# Editing an antibody Fv against a Nostoc VapC toxin

The target is a type II toxin-antitoxin system VapC family toxin from an unclassified Nostoc.

Target sequence: MIGLDTNILVRYLTKDDEKQWMQAAEIIEGGEQCFVANIVLCELVWVLRNKPYQFSREEISNTIDLMLQCGSISVLQIYQMRKKILAPSP

Starting Fv, numbered sequentially along each chain: VH: QVQLQQSGPELVRPGVSVKISCKGSGYTFTDYNIHWVKQSHAKSLEWIGVFRTRSGNTNYNQKFKGRATMTVDKSSSTAYMELARLTSEDSAIYYCARDIKLIPGIWVMEYWGQGTSVTVSS VL: DIVLTQSPASLAVSLGQRATISCRASESVKFFSLDALNWFQQKPGQPPKLLISAASKLQSGVPARFIGSGSGTDFSLNIHPVEEDDTAMYFCQQDKGPTVTFGGGTKLEIK

All structures and changes in binding here are predictions, not measurements.

## Round 1: VH Ile106Ser

VH Ile106, in CDR-H3, makes no lasting contact with the target. The model estimates that Ile106Ser boosts binding, and the edit enters the template. Serine makes no lasting contact either, so the interface does not explain the gain.

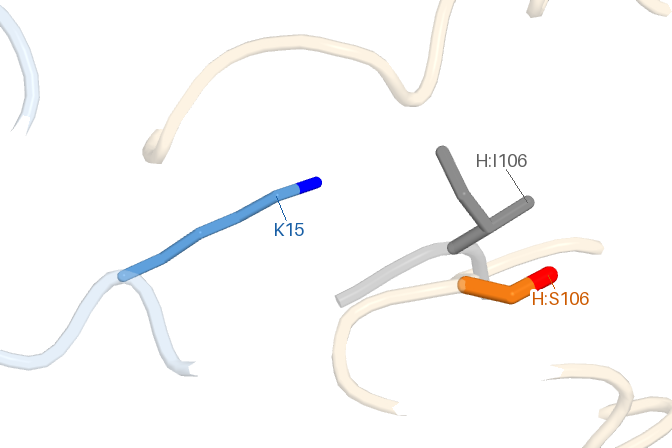
VH Ile106Ser near target Lys15, with the old side chain gray, the new one orange and target residues blue. In every panel, a dashed line is a polar contact in that particular model; the text goes by what most predictions agree on, which may be fewer bonds.

## Round 2: VH Leu102Val + VL Asp95Leu

Both original residues hydrogen-bond through their backbones, VH Leu102 to target Asn62 and VL Asp95 to target Lys15. Introduced into the template, the pair produces a predicted loss in binding and is dropped.

Both bonds survive, but CDR-H3 contacts shift: VH Pro104 trades target Leu13 for Thr63, while VH Ile103 loses target Asn62 and VH Trp107 loses target Lys15. The loop may sit less well, though either edit could be responsible.

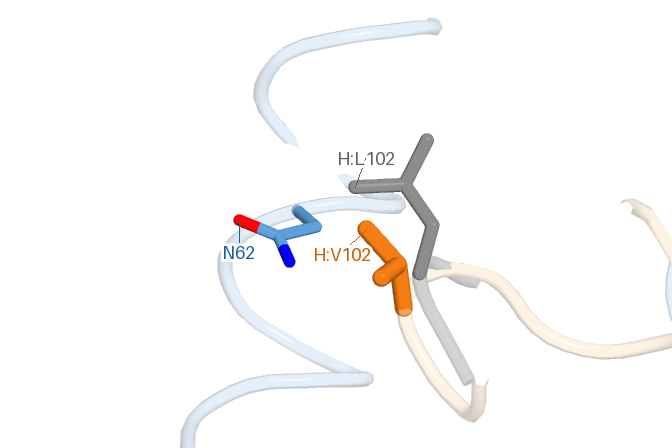
VH Leu102Val beside target Asn62.

## Round 3: VH Gly105Arg + VL Leu34Ala

Consider VH Gly105, whose backbone bonds to target Lys15, and VL Leu34, which grazes target Leu66. With both replaced, predicted affinity is essentially neither raised nor lowered, and the template stands.

The arginine finds no stable partner, while the alanine rests against Leu66. CDR-H3 loses several contacts as VL Phe32 gains target Ile28 and VL Gly97 bonds to Lys15, so the changes may cancel.

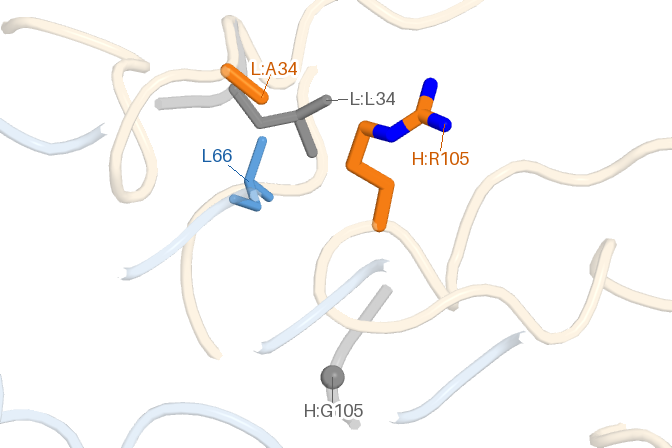
VH Gly105Arg + VL Leu34Ala with target Leu66, the old binder superposed on the new pose.

## Round 4: VH Asn57Val

VH Asn57, in CDR-H2, hydrogen-bonds to the backbone of target Pro52. For Asn57Val, the model expects binding to hold, and we keep asparagine. Valine cannot make that bond and only brushes target Asp16, which suggests the bond contributes little.

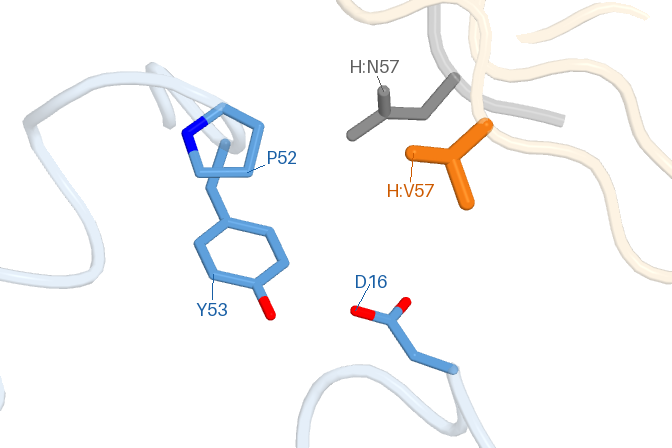
VH Asn57Val with target Asp16, Pro52 and Tyr53.

## Round 5: VH Arg52Gln + Pro104Ile

VH Arg52 bonds to the backbone of target Thr14, and VH Pro104 lies against target Leu13, Phe55 and Glu59. With these edits made, binding is predicted to improve, and both join the template.

Gln52 only skims target Thr14 and Asp16. Ile104 keeps the proline's partners, extends to target Leu48, Ile60 and Thr63, and forms a backbone hydrogen bond with Thr63. Isoleucine offers more nonpolar reach and the backbone NH that proline lacks. Better filling of this pocket is the likely reason, though the edits are not separated.

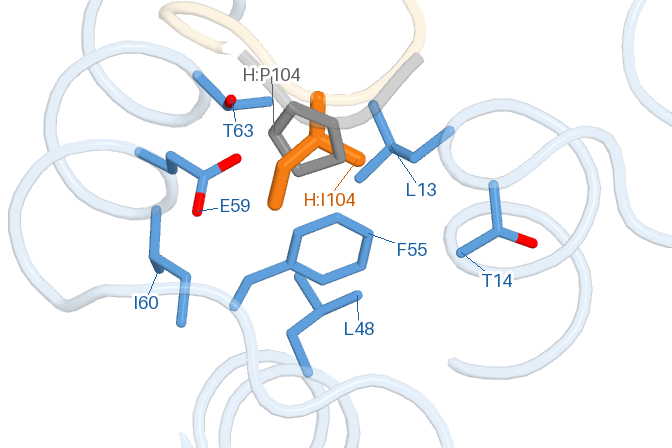
VH Pro104Ile among target Leu13, Leu48, Phe55, Glu59, Ile60 and Thr63.

## Round 6: VL Phe32Asp + Gly97Leu

VL Phe32, in CDR-L1, covers target Tyr12, Leu13, Leu66, Met67, Cys70 and Ile73. VL Gly97, in CDR-L3, lightly contacts target Lys15 and Trp21. The model estimates that the pair sharply diminishes binding, and we discard it.

The variant cannot be placed reliably on the target, so there are no new contacts to read. A carboxylate on that hydrophobic patch would shed water without finding a countercharge, making Asp32 the likelier cause, though Leu97 may contribute.

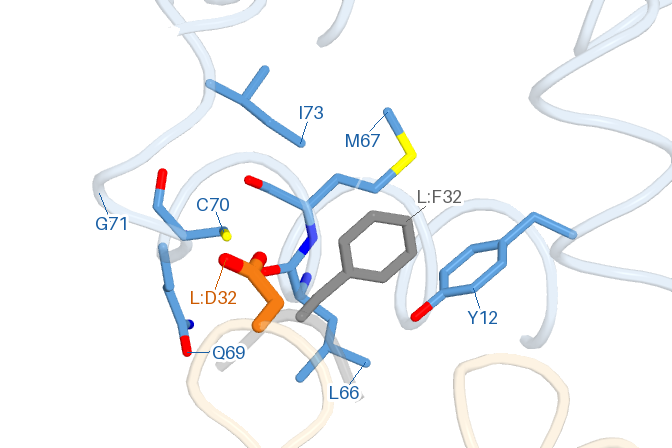
VL Phe32Asp, superposed on the earlier design's pose, with target Tyr12, Leu66, Met67, Cys70 and Ile73.

## Round 7: VH Arg54Met + Trp107Tyr

VH Arg54 leans on target Gln54, and VH Trp107 on target Lys15. Introduced into the template, the pair produces a predicted gain in binding and is carried forward.

Met54 just reaches Gln54, and Tyr107 grazes target Thr14 and Lys15. Elsewhere VH Gln52 settles against target Phe55 and VL Gly97 bonds to Lys15, while VH Gly105 loses a backbone bond to target Leu13. With such light direct contacts, the benefit may come from how the neighbors settle.

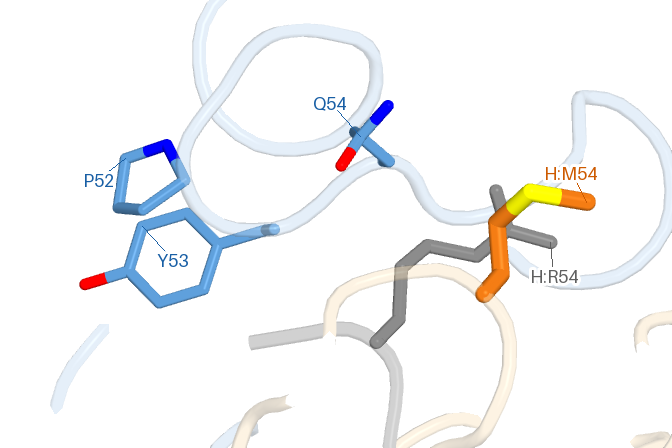
VH Arg54Met with target Pro52, Tyr53 and Gln54.

## Round 8: VH Asn57Lys + VL Phe32Leu

Consider VH Asn57, bonded to the target Pro52 backbone, and VL Phe32 on its hydrophobic patch. With both replaced, predicted affinity stays about level, and the template is unchanged.

Lys57 forms a salt bridge with target Asp16 and lies along Tyr53. Leu32 keeps target Tyr12, Leu66 and Met67 but gives up Leu13, Cys70 and Ile73. Either leucine is hydrophobic and large enough, or the salt bridge offsets its smaller footprint.

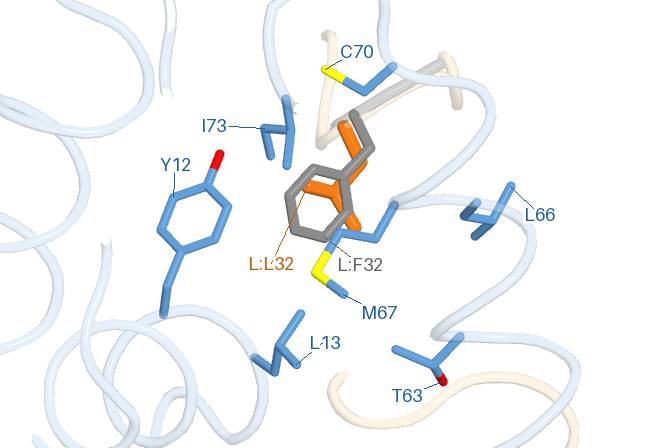
VL Phe32Leu among target Tyr12, Leu13, Leu66, Met67, Cys70 and Ile73.

## Round 9: VH Ile104Pro + Tyr107Trp

These edits restore the starting residues where VH Ile104 fills its pocket and VH Tyr107 skims target Thr14 and Lys15. The model expects binding to fall, so neither is kept.

Trp107 again rests on Lys15, but Pro104 retreats from target Leu48, Ile60 and Thr63 and loses the backbone bond. This supports the case for isoleucine, although the tryptophan may share the cost.

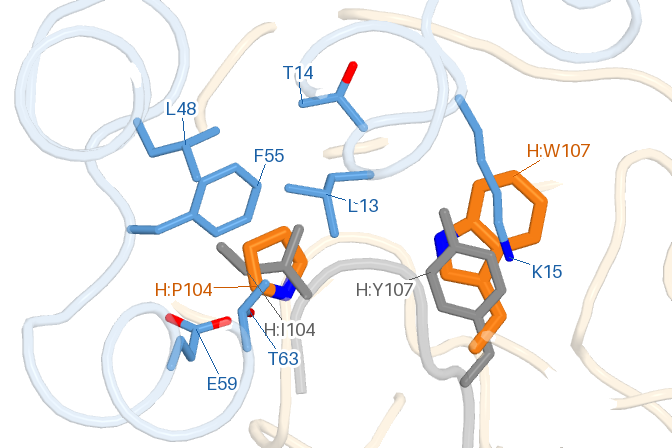
VH Ile104Pro + Tyr107Trp with target Leu13, Thr14, Lys15, Leu48, Phe55, Glu59 and Thr63.

## Round 10: VH Asn57Tyr + VL Phe32Ala

VH Asn57 still bonds to target Pro52, and VL Phe32 spans the patch between target Tyr12 and Ile73. With these edits made, binding would probably be compromised, and we leave them out.

Tyr57 hydrogen-bonds to target Asp16 and contacts Pro52 and Tyr53, but Ala32 retains only target Leu66 and Cys70. A methyl group probably covers too little of the patch for the added CDR-H2 contacts to compensate.

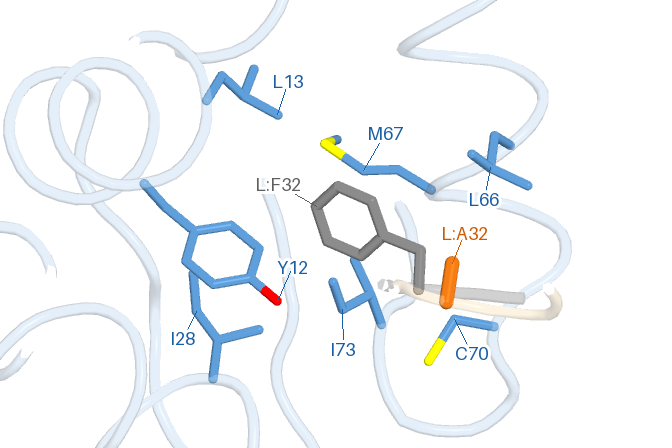
VL Phe32Ala among target Tyr12, Leu13, Leu66, Met67, Cys70 and Ile73.

## Round 11: VH Met54Arg + Leu102Asp

VH Met54 brushes target Gln54, and the VH Leu102 backbone bonds to target Asn62. The model estimates that the pair leaves binding much the same, and the template stands.

Arg54 bonds to the Gln54 backbone and forms a salt bridge with target Glu59, while Asp102 adds a side-chain bond to Asn62. However, VH Gln52, Asn57 and Asn59 each lose a contact, so polar interactions seem to be traded with little net benefit.

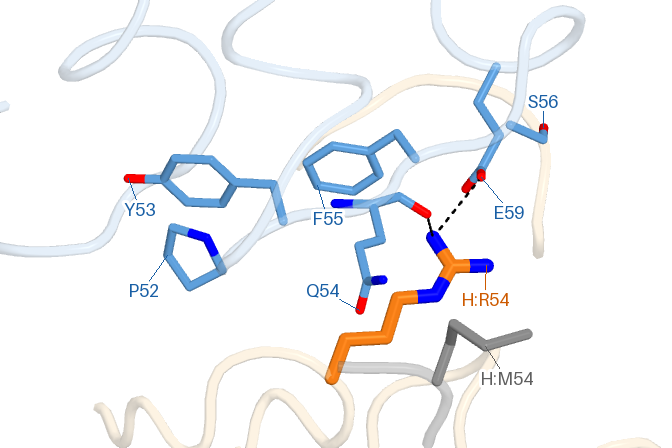
VH Met54Arg with target Pro52, Tyr53, Gln54, Phe55 and Glu59.

## Round 12: VL Phe32Val + Ser33Tyr

Next to VL Phe32 on the hydrophobic patch, VL Ser33 hydrogen-bonds to target Gln69 and the Leu66 backbone. Introduced into the template, the pair produces a predicted loss in binding and is set aside.

Val32 reaches only target Tyr12, with a backbone bond, and Cys70. Tyr33 lies on Leu66 and Cys70 but lacks the serine's bonds. Valine, like alanine, may be too small, although the lost bonds could also matter.

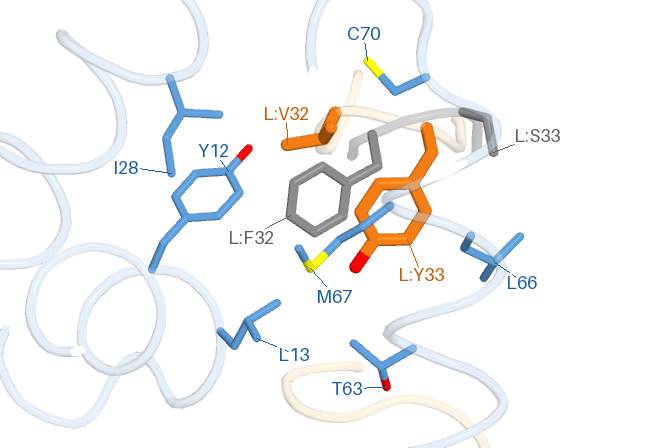
VL Phe32Val + Ser33Tyr with target Tyr12, Leu13, Leu66, Met67 and Cys70.

## Round 13: VH Leu102Asp

Consider VH Leu102Asp alone, at a residue whose backbone bonds to target Asn62. Predicted affinity is neither appreciably raised nor lowered, and leucine stays.

The bond persists, as it did with valine, consistent with a largely main-chain role. This also suggests that restoring Arg54 in round 11 mattered little, pointing tentatively to Tyr107 for the gain in round 7.

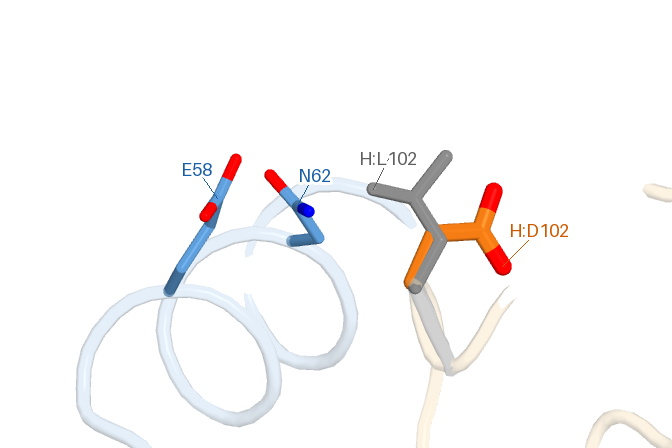
VH Leu102Asp with target Glu58 and Asn62.

## Round 14: VH Asn59Ser + Ile104His

VH Asn59 bonds to the backbone of target Thr14 and Lys15, and VH Ile104 occupies the pocket around target Leu48. For this pair, the model expects binding to fall steeply, and we reject it.

Ser59 makes no lasting contact, His104 keeps only target Phe55, and VH Lys101 loses its salt bridge to target Glu59. A polar ring probably suits the largely hydrophobic pocket poorly, but the missing asparagine bonds may add to the damage.

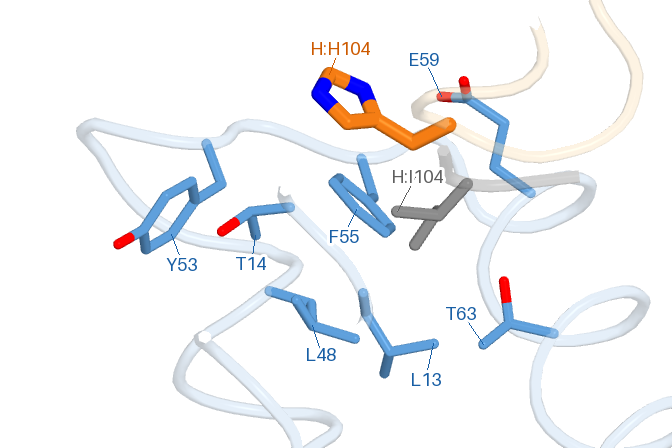
VH Ile104His among target Leu13, Leu48, Phe55, Glu59 and Thr63.

## Round 15: VH Lys101Ser + VL Gly97Tyr

VH Lys101 forms a salt bridge with target Glu59, and the VL Gly97 backbone bonds to target Lys15. With these edits made, binding would probably be little affected, so neither is adopted.

Ser101 only skims Glu59, and Tyr97 exchanges the backbone bond for contact with target Trp21. The salt bridge may be dispensable, or the aromatic contact may repay it. Tolerance of a bulky residue here also points toward Asp32 in round 6.

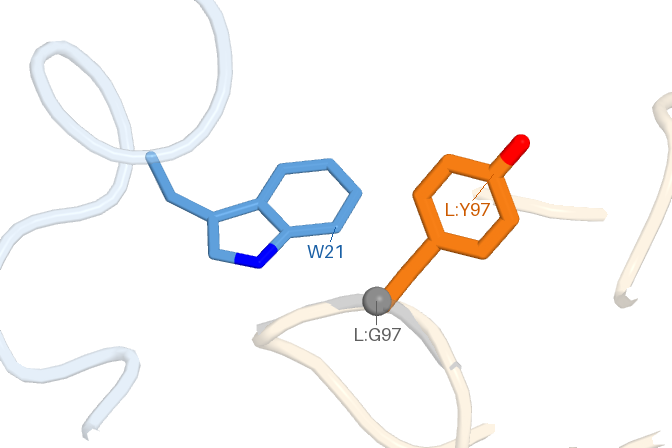
VL Gly97Tyr beside target Trp21.

## Round 16: VH Gly105Tyr + VL Phe31Pro

The VH Gly105 backbone bonds to target Lys15, and VL Phe31 contacts target Tyr12, Leu13 and Leu66. The model estimates that the pair makes no real difference to binding, and the template stands.

Tyr105 keeps the bond and adds target Leu13 and Thr63, while Pro31 retains only Tyr12. One ring may be covering part of the surface the other vacates.

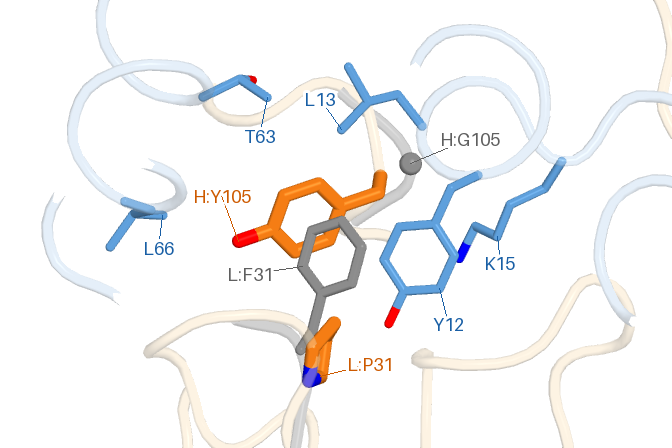
VH Gly105Tyr + VL Phe31Pro with target Tyr12, Leu13, Lys15, Thr63 and Leu66.

## What the predictions favor

The best design is the round 7 template, carrying VH Arg52Gln + Arg54Met + Pro104Ile + Ile106Ser + Trp107Tyr. Its modelled interface is confident, and it is predicted to bind far better than the starting Fv.

Final sequence: VH: QVQLQQSGPELVRPGVSVKISCKGSGYTFTDYNIHWVKQSHAKSLEWIGVFQTMSGNTNYNQKFKGRATMTVDKSSSTAYMELARLTSEDSAIYYCARDIKLIIGSYVMEYWGQGTSVTVSS VL: DIVLTQSPASLAVSLGQRATISCRASESVKFFSLDALNWFQQKPGQPPKLLISAASKLQSGVPARFIGSGSGTDFSLNIHPVEEDDTAMYFCQQDKGPTVTFGGGTKLEIK

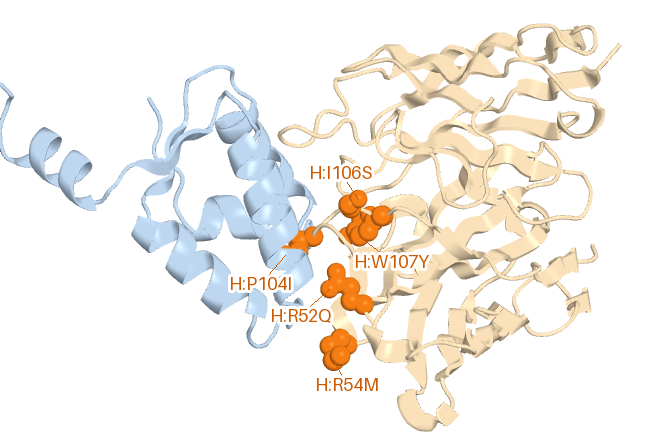
The final complex, with the target pale blue, the binder pale orange and side chains that differ from the start as orange spheres.

The predictions favor a binder that fills two hydrophobic sites, though this rests on paired edits. VH 104 wants an aliphatic side chain such as isoleucine, reaching target Leu13, Leu48, Phe55 and Ile60. VL 32 wants a large hydrophobe over target Tyr12, Leu66, Met67 and Ile73, with phenylalanine covering most and leucine a possible substitute.

Around these sites, the predictions favor serine at VH 106 and, less certainly, tyrosine at VH 107. Keep the small polar residues VH Asn59 and VL Ser33, which bond to the target backbone, and preserve the main-chain bonds from CDR-L3 to target Lys15. VH 54, 57, 102 and 105 appear more permissive, and added salt bridges from CDR-H2 bring no clear predicted gain. Avoid proline or histidine at VH 104, and small or charged side chains at VL 32.